# Editing a nanobody against isochorismatase

The target is a bacterial isochorismatase: MTRPTLRELASLPAAPARLADSTLVLIDCQNTYTQGIMELEGVQAALEQTAELLDRARSAGIPIIHIQHSDGPGSLYDIEGESGAIVASVAPREGEPVVVKQFPNSFVQTDLDHRLKGHNASNLVLAGFMTHMCVNSTARGAFNLGYAPTVVAAATATRTLAGPDGAPVPAADMQSASLAAMSDLFAVVVPDVAGIPD

The starting nanobody, numbered sequentially along its chain: QVQLVQSGGGLVQAGGSLRLSCAASVRFTDSIWMGWYRQAPGKQRELVADIRSGGITNYADSGKGRFTISRDNAKNTVYLQMNRLKPEDTAVYYCHAVDIGSLSPAAWGQGTQVTVSS

Co-folded model of the target and the binder:
């Protein structure tokens, strides 16, 4: 039997907000994660879920913000090159701002908070990469600023990392544990795009 | 423990308005989120609205567009303005406060009855 979460103790909502009442924030959906040294397990399935979510958001006419991580020329996150470009299937359209960041938390040294306040945002839907890093960091940042984030698990992905003893922690375990940790306080976590009501 | 003192309930005809108030016994910090829940007979307690850090507000669908939450920081008081009330809004309304910085369980007010007659 699991113990109560911090959300339960605080009596925070267990259900996600409706998509119609939300802002969609796509985090680092960049070619960086689709191939090569940073390729994520399940990235193509996650991008399919993200594209579906994006289509729903566009049809609903809600605000959409794309986050793009930049680490400068020649890096894995070179946003002027192919490697750091946003994946074509989830690429921004006119009216969908792109916020460039240099920290995992999308709010650090960016105008994201200013943009969200500009249209009185309160509920955020988060998707993208990586589950344990920029998605996690941004969900925590959003919560600390008073936003109500929902993370779409199937629209995120991560990778195998070494644990403190050097043994690998498989991508599936990194994914599961990162999502569970976010759900303890910072976010509502839904399994897939169908988990977000219109 | 924080004490929450509620006022402002009562009987009102459908289409009418009420304002609920909830004052906290201690000084609030920015980490204190306040809100309103309600419970109708035989139903679970449900969120109505809350106000969080930075003044960010959240509303349940049942009251969206009709209810407004606000906070007076000088008085450590949260208000729920309820307009265009419906019989379905009849419930006991509970004030709620949680300090997310201390990770303590939520504090609850004593409850106040709101009754909306048809």
């Amino acid at each position: 039997m699991t113990r109560p979460t911090l959300r339960e103790l605080a009596s925070l909502p267990a259900a996600p907000a409706r998509l119609a009442d939300s802002t969609l924030v796509l985090i680092d959906c960049q070619n960086t994660y689709t191939q090569g040294i940073m390729e994520l397990e399940g990235v193509q399935a996650a991008l399919e879920q993200t594209a579906e979510l994006l289509d729903r958001a566009r049809s609903a006419g809600i605000p959409i913000i794309h986050i793009q991580h930049s680490d400068g020329p020649g890096s894995l996150y070179d946003i002027e090159g192919e490697s750091g470009a946003i994946v074509a299937s989830v690429a921004p359209r006119e009216g969908e701002p792109v916020v460039v960041k240099q920290f995992p938390n999308s709010f650090v040294q960016t105008d994201l908070d200013h943009r969200l306040k500009g249209h009185n945002a309160s509920n955020l839907v988060l998707a993208g990469f990586m589950t344990h890093m920029c998605v996690n960091s941004t969900a925590r940042g959003a919560f600390n600023l008073g936003y109500a984030p929902t993370v779409v698990a199937a629209a995120t992905a991560t990778r195998t990392l070494a644990g403190p003893d050097g043994a690998p922690v498989p991508a599936a375990d990194m994914q599961s544990a990162s999502l569970a940790a976010m759900s303890d306080l910072f976010a509502v976590v839904v399994p897939d795009v169908a988990g977000i009501p219109d | 423990q924080v004490q929450l003192v509620q006022s402002g309930g009562g009987l009102v005809q459908a289409g009418g308005s009420l304002r609920l108030s909830c004052a906290a016994s201690v000084r609030f910090t920015d980490s204190i989120w306040m809100g309103w829940y309600r419970q109708a007979p035989g139903k679970q307690r449900e969120l109505v609205a809350d106000i969080r850090s930075g003044g960010i507000t959240n509303y349940a669908d049942s009251g969206k567009g009709r209810f407004t939450i606000s906070r007076d920081n000088a008085k450590n008081t949260v208000y729920l303005q309820m307009n265009r009330l419906k019989p379905e809004d009849t419930a006991v309304y509970y004030c709620h406060a949680v300090d997310i910085g201390s990770l303590s369980p939520a504090a609850w007010g004593q409850g106040t009855q709101v009754t909306v007659s048809s």

All structures and binding effects here come from computation rather than measurement.

## Variant 1

Take p.Arg52Lys and p.Ile56Arg in the binder's CDR2. Arg52 rests on target Gly146, and Ile56 on target Ser122, Gly146 and Tyr147. Can you tell whether these edits damage the interface?

Yes, predicted binding suffers badly, and the starting design remains the baseline. No reliable complex emerges. Burying a charge where isoleucine sat may be costly, though either edit could be responsible.

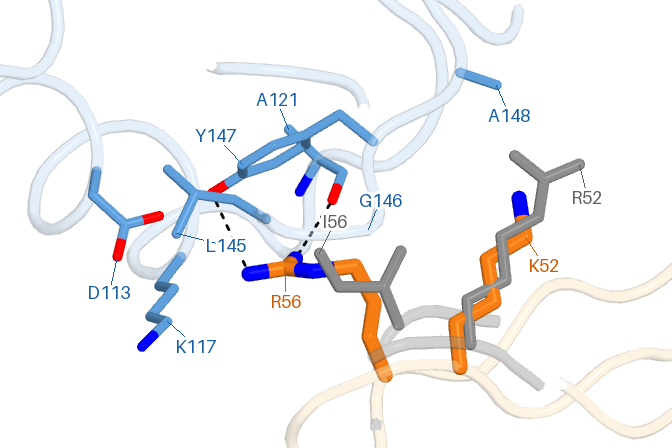
Binder edits p.Ile56Arg and p.Arg52Lys near target Leu145, Gly146 and Tyr147, with old side chains gray, new ones orange and target residues blue. The close-ups each come from a single predicted structure, whose polar contacts are dashed; some don't hold up in repeat predictions, and the text doesn't count them.

## Variant 2

Next come p.Ser53Met, p.Ile56Met and p.Ala106Thr. Ser53 grazes target Asn144 to Gly146, and Ile56 covers the neighbouring loop surface. Ala106, in CDR3, touches target Ala10 and forms a backbone hydrogen bond with Leu9. True or false: this variant binds less tightly than the baseline?

True, it is predicted to bind far less tightly. Its placement is uncertain, perhaps because long, flexible methionines fit these loops poorly.

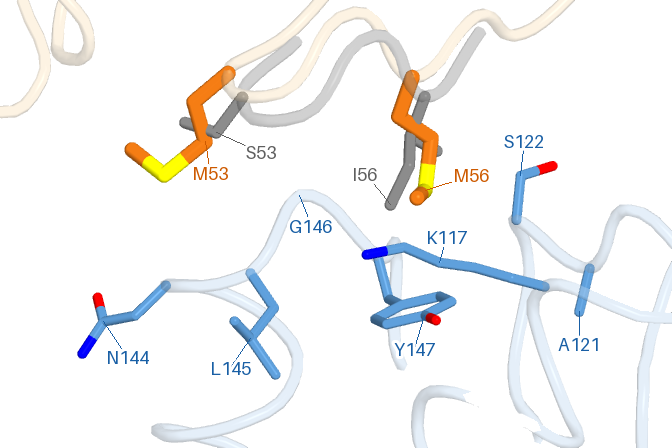
Edits p.Ile56Met and p.Ser53Met beside target Ser122 and Asn144 to Tyr147.

## Variant 3

Consider p.Arg52Ser, p.Asn58Arg and p.Leu103Val. Arg52 meets target Gly146, Asn58 brushes target Ser122, Asn123 and Ala148, and Leu103, in CDR3, just reaches target Leu6 and Leu185. Your call: keep, cut or indifferent?

Cut; modelled binding worsens sharply, with no dependable docking. The shorter side chains at 52 and 103 may fall short of their partners.

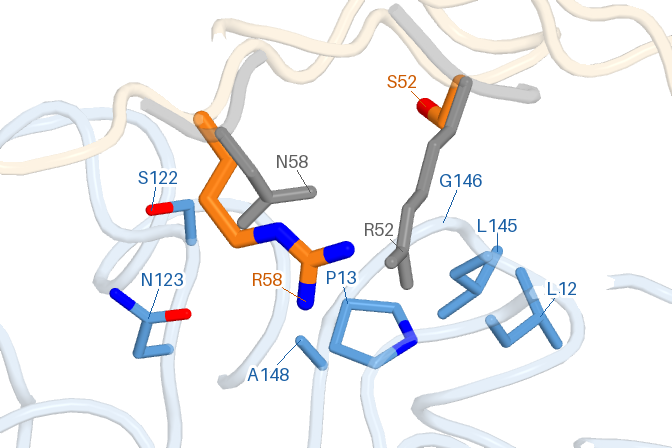
Edits p.Arg52Ser and p.Asn58Arg near target Ser122, Asn123, Gly146 and Ala148.

## Variant 4

Trp33, in CDR1, lies against target Leu12 and Phe143, while Arg52 contacts target Gly146. Does combining p.Trp33Ile with p.Arg52Gln reduce binding?

Yes, the predicted reduction is large, and the binder finds no convincing position. Isoleucine is hydrophobic but probably cannot replace tryptophan's broad face, and glutamine lacks arginine's reach.

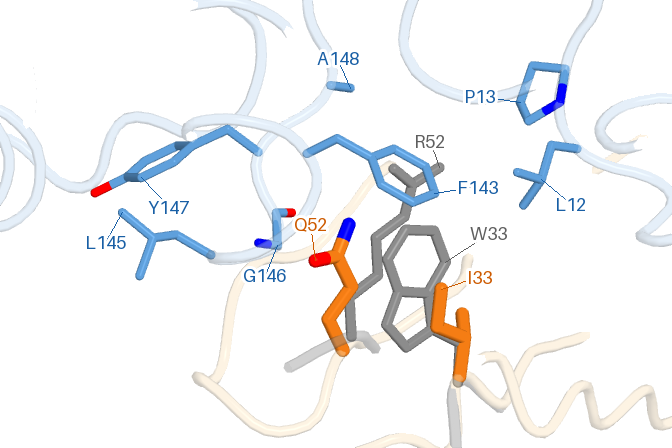
Edits p.Trp33Ile and p.Arg52Gln laid onto the earlier design's pose, near target Leu12, Phe143 and Gly146.

## Variant 5

Now try p.Arg52Gly and p.Ile100Thr. Arg52 leans on target Gly146, and Ile100, in CDR3, on target Phe143. Any binding benefit?

None; the pair is a major predicted liability and yields no trustworthy complex. Glycine removes a side chain altogether, while threonine may be too polar for the phenyl ring.

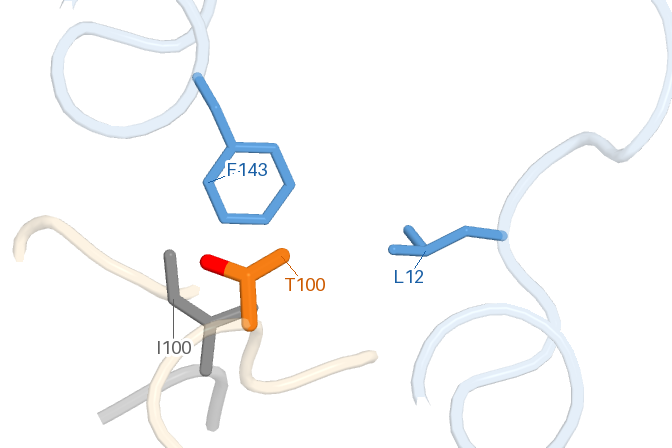
Edit p.Ile100Thr beside target Leu12 and Phe143.

## Variant 6

Here CDR3 receives p.Val98Ala, p.Ile100Val and p.Pro105Ile. Val98 sits on target Ala10, Ile100 on target Phe143, and Pro105 skims target Leu9. What is the verdict?

Beneficial in the prediction, so this becomes the baseline. Ala98 and Ile105 keep the old contacts, and Val100 adds target Leu12. Binder Trp33 gains target Gly146, and binder Arg52 now hydrogen-bonds to target Asn123 and the Ser122 backbone. Binder Tyr37 loses its bond to the target's Ser11 backbone. Smaller side chains at 98 and 100 may let the binder settle differently, but no edit earns the credit alone.

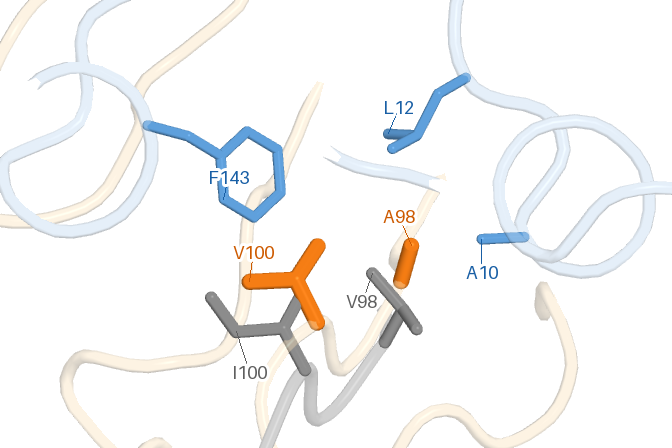
Edits p.Ile100Val and p.Val98Ala with target Ala10, Leu12 and Phe143.

## Variant 7

Ile56 still covers target Ser122, Gly146 and Tyr147, and Ala98 touches target Ala10. Would you say that p.Ile56Thr with p.Ala98Trp harms the interface?

Yes, binding is expected to suffer greatly, and the arrangement becomes uncertain. Tryptophan may crowd a site that suits alanine, while threonine offers less nonpolar surface at 56.

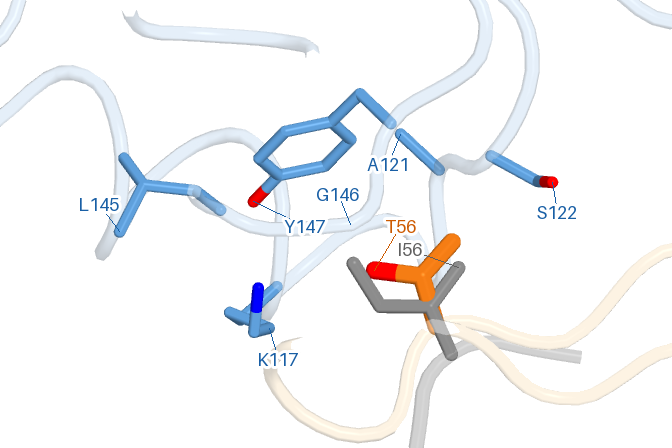
Edit p.Ile56Thr near target Ser122, Gly146 and Tyr147.

## Variant 8

Take p.Thr29Ser, p.Trp33Phe and p.Ser53Asn. Thr29, in CDR1, has no lasting target contact. Trp33 spans target Leu12, Phe143 and Gly146, and Ser53 grazes target Asn144 to Gly146. True or false: this variant binds less tightly than the baseline?

True, and by a wide predicted margin. Ser29 stays unengaged, and Asn53 hydrogen-bonds to the target's Asn144 backbone. Phe33 keeps Leu12 and Phe143 but misses Gly146, and binder Leu103 loses target Leu185. The new bond apparently cannot repay the lost packing.

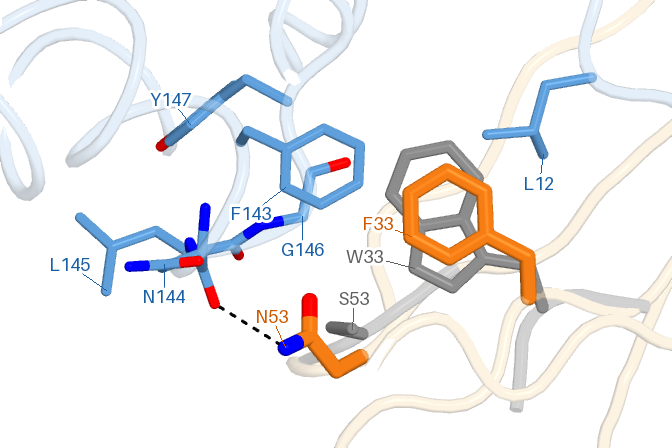
Edits p.Trp33Phe and p.Ser53Asn near target Leu12, Phe143 and Asn144.

## Variant 9

This variant carries p.Trp33Tyr, p.Asn58Tyr and p.Ser104Tyr. Trp33 contacts target Leu12, Phe143 and Gly146, Asn58 now hydrogen-bonds to target Asn123, and Ser104, in CDR3, has no regular partner. Keep, cut or indifferent?

Cut; computed binding is much worse, with no credible docking. Tyrosine may cover too little at 33 and be too bulky to preserve the bond at 58.

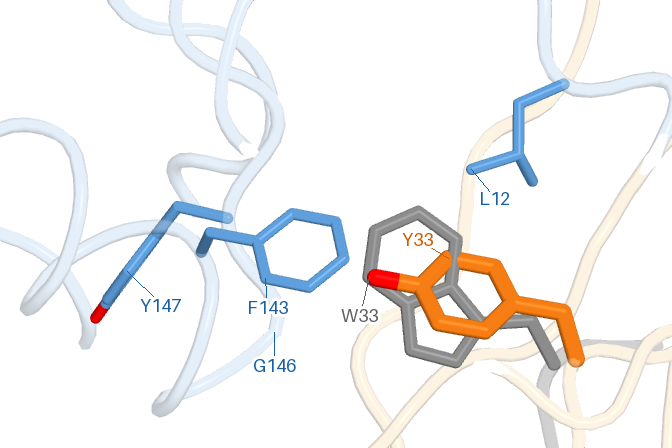
Edit p.Trp33Tyr beside target Leu12, Phe143 and Gly146.

## Variant 10

Consider p.Ile32Tyr and p.Ser53Thr. Ile32, in CDR1, makes no consistent target contact, and Ser53 lightly meets target Asn144 to Gly146. Do these edits reduce binding?

No, they increase predicted binding, and both enter the baseline. Thr53 nestles against target Leu145, Tyr32 remains unengaged, and binder Leu103 loses target Leu185. Threonine's extra methyl plausibly suits the leucine, though an indirect effect of Tyr32 remains possible.

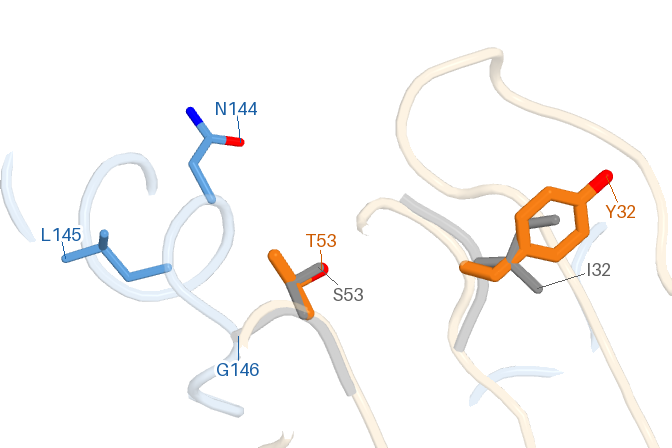
Edits p.Ser53Thr and p.Ile32Tyr, shown with target Asn144, Leu145 and Gly146.

## Variant 11

Next are p.Trp33Tyr, p.Thr53Asn and p.Ala106Pro. Trp33 now touches target Leu12, Phe143 and Ala148, and Thr53 target Leu145. Ala106 rests on target Ala10 and Ser11 and bonds backbone to backbone with Leu9. Is there any binding benefit?

None, and the predicted cost is heavy. Tyr33 meets target Leu12 and Pro13 but leaves Phe143 and Ala148. Asn53 trades Leu145 for a hydrogen bond to the target's Asn144 backbone. Pro106 touches Leu9 and Ala10 but loses the backbone bond, probably because proline has no amide hydrogen to donate. Binder Ala98 also loses target Ala10.

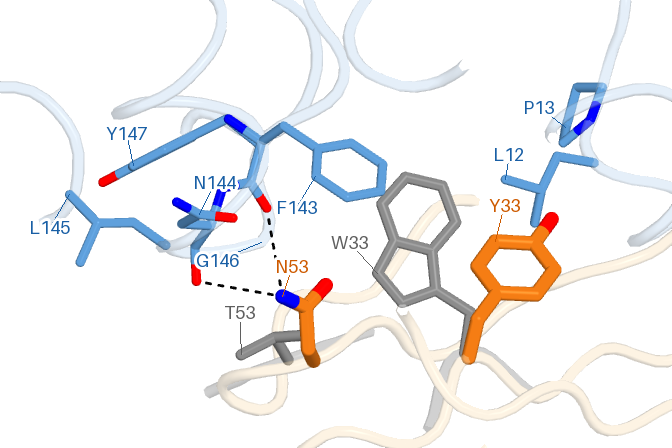
Edits p.Trp33Tyr and p.Thr53Asn near target Leu12, Pro13, Phe143 and Asn144.

## Variant 12

Trp33 contacts target Leu12, Phe143 and Ala148, Ile56 contacts target Ser122, Gly146 and Tyr147, and Ile105 now leans on target Leu9. Your verdict on p.Trp33Tyr, p.Ile56Phe and p.Ile105Pro?

Strongly detrimental in the model, which cannot place the binder reliably. A flat ring may fit poorly at 56, although tyrosine at 33 is again a suspect.

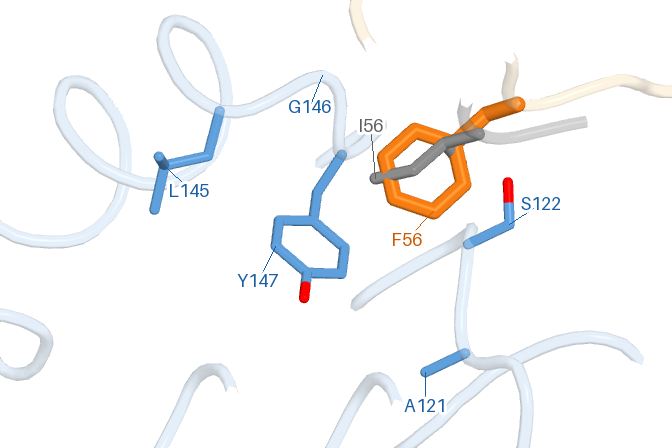
Edit p.Ile56Phe near target Ser122, Gly146 and Tyr147.

## Variant 13

Now p.Trp33Tyr joins p.Thr53Tyr and p.Ala106Leu. The old residues meet the target around Phe143, at Leu145 and along Leu9 to Ser11, respectively. Can you tell whether the interface is damaged?

Yes, predicted binding falls steeply, and no clear complex forms. Positions 53 and 106 may lack room for large side chains, but the edit at 33 clouds that inference.

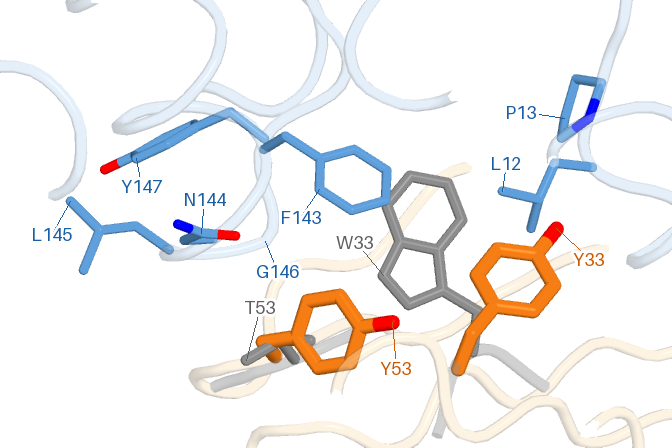
Edits p.Trp33Tyr and p.Thr53Tyr near target Leu12, Phe143 and Leu145.

## Variant 14

Take p.Phe28Ile, p.Gly55Asn and p.Leu103Tyr. Neither Phe28 in CDR1 nor Gly55 in CDR2 regularly meets the target, while Leu103 touches target Leu6. True or false: this variant binds less tightly than the baseline?

False; it is predicted to bind more tightly and becomes the baseline. Tyr103 spans target Leu6 and Leu185, while Ile28 and Asn55 stay unengaged. A ring bridging the leucines is a plausible explanation, though that edit is not tested alone.

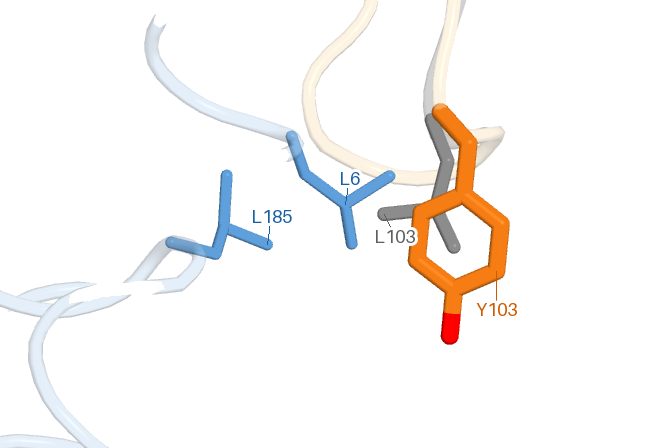
Edit p.Leu103Tyr with target Leu6 and Leu185.

## Variant 15

Consider p.Trp33Leu and p.Arg52Asn. Trp33 covers target Leu12, Phe143 and Ala148. Arg52 lies on target Gly146 and hydrogen-bonds to Asn123 and the Ser122 backbone. Keep, cut or indifferent?

Cut; expected binding drops sharply, and the docking is unreliable. Leucine probably covers too little, and asparagine is likely too short to make arginine's bonds.

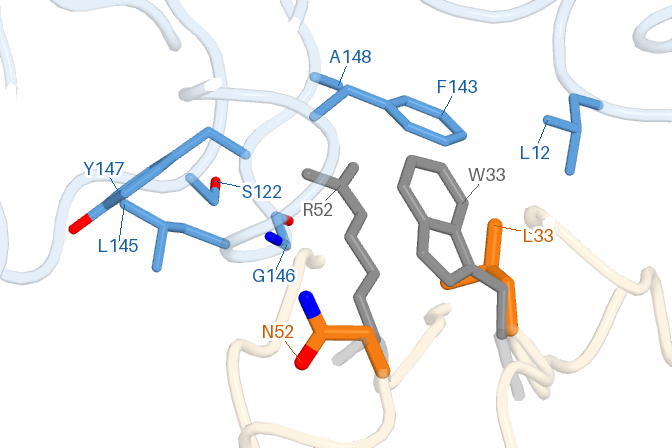
Edits p.Trp33Leu and p.Arg52Asn laid onto the earlier design's pose, near target Leu12, Ser122 and Phe143.

## Variant 16

Ile56 meets target Ser122, Gly146 and Tyr147, Val100 meets target Leu12 and Phe143, and Ala106 bonds to the target's Leu9 backbone. Do p.Ile56Asn, p.Val100Glu and p.Ala106Pro reduce binding?

Yes, drastically in the prediction, leaving no dependable complex. Each edit offers a possible cause: polarity in place of packing, a charge against hydrophobic residues, and a missing backbone donor.

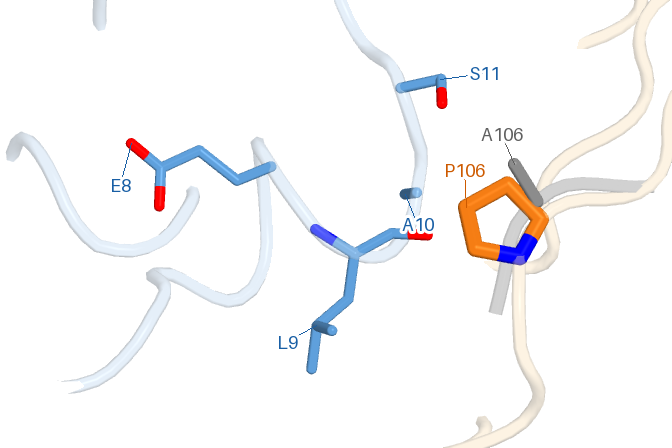
Edit p.Ala106Pro laid onto the earlier design's pose, beside target Glu8 to Ser11.

## Variant 17

Try p.Arg52Tyr, p.Ala98Pro and p.Val100Met. Arg52 bonds to target Ser122 and Asn123, Ala98 touches target Ala10, and Val100 touches target Leu12 and Phe143. Any binding benefit here?

None; this is a severe predicted liability, with no settled placement. Tyrosine is unlikely to reproduce arginine's bonds, proline may distort CDR3, and methionine may be too long.

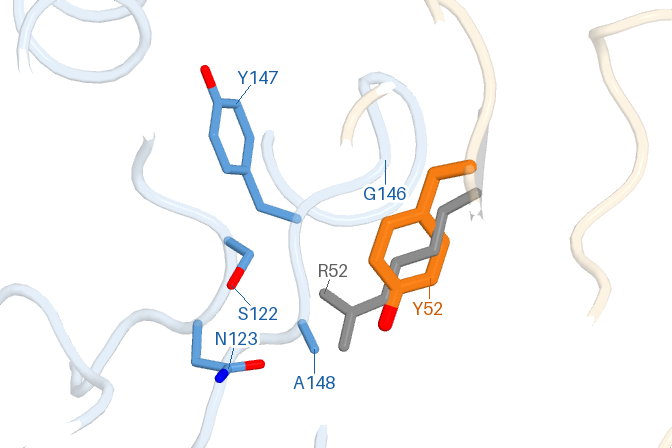
Edit p.Arg52Tyr laid onto the earlier design's pose, near target Ser122, Asn123 and Gly146.

## What does this target want?

The best design is variant 14, which also carries the edits of variants 6 and 10. It is predicted to bind far better than the start, with moderate confidence in its interface.

Its sequence is: QVQLVQSGGGLVQAGGSLRLSCAASVRITDSYWMGWYRQAPGKQRELVADIRTGNITNYADSGKGRFTISRDNAKNTVYLQMNRLKPEDTAVYYCHAADVGSYSIAAWGQGTQVTVSS

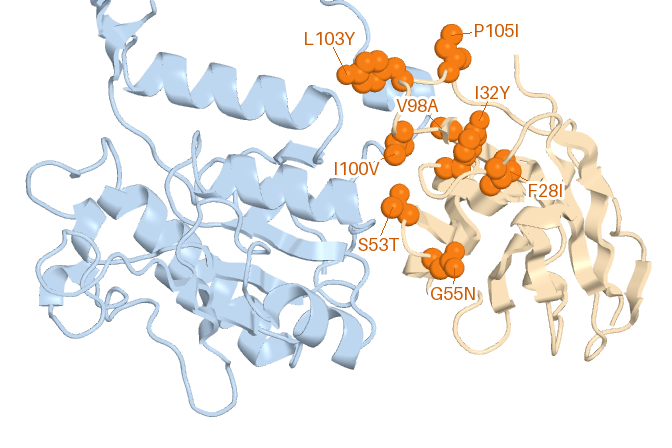
The final complex, with the target pale blue, the binder pale orange and side chains that differ from the start as orange spheres.

Because the edits always come in groups, preferences at single positions are inferences. The predictions favor a broad tryptophan at binder position 33 and a compact valine at 100, both against target Leu12 and Phe143. They favor an aromatic at 103 that spans target Leu6 and Leu185, and small alanines at 98 and 106 beside target Ala10, with the backbone at 106 free to bond to Leu9.

In CDR2, they favor branched side chains for packing: Thr53 on target Leu145, and Ile56 on target Ser122, Gly146 and Tyr147. Binder Arg52 and Asn58 supply hydrogen bonds to target Asn123, and Arg52 also to the Ser122 backbone.

Other contacts are never edited, so their importance is untested. Binder Asp61 and Lys64 form salt bridges with target Arg18 and Asp21, respectively, binder His96 bonds to the target's Ala10 backbone, and binder Trp108 rests on target Ser11.

The predictions argue against replacing binder Trp33, Arg52 or Ile56, since every variant that does so fares far worse. They also discourage large side chains at 53, 98 and 106, polar or charged ones at 100, and proline at 106.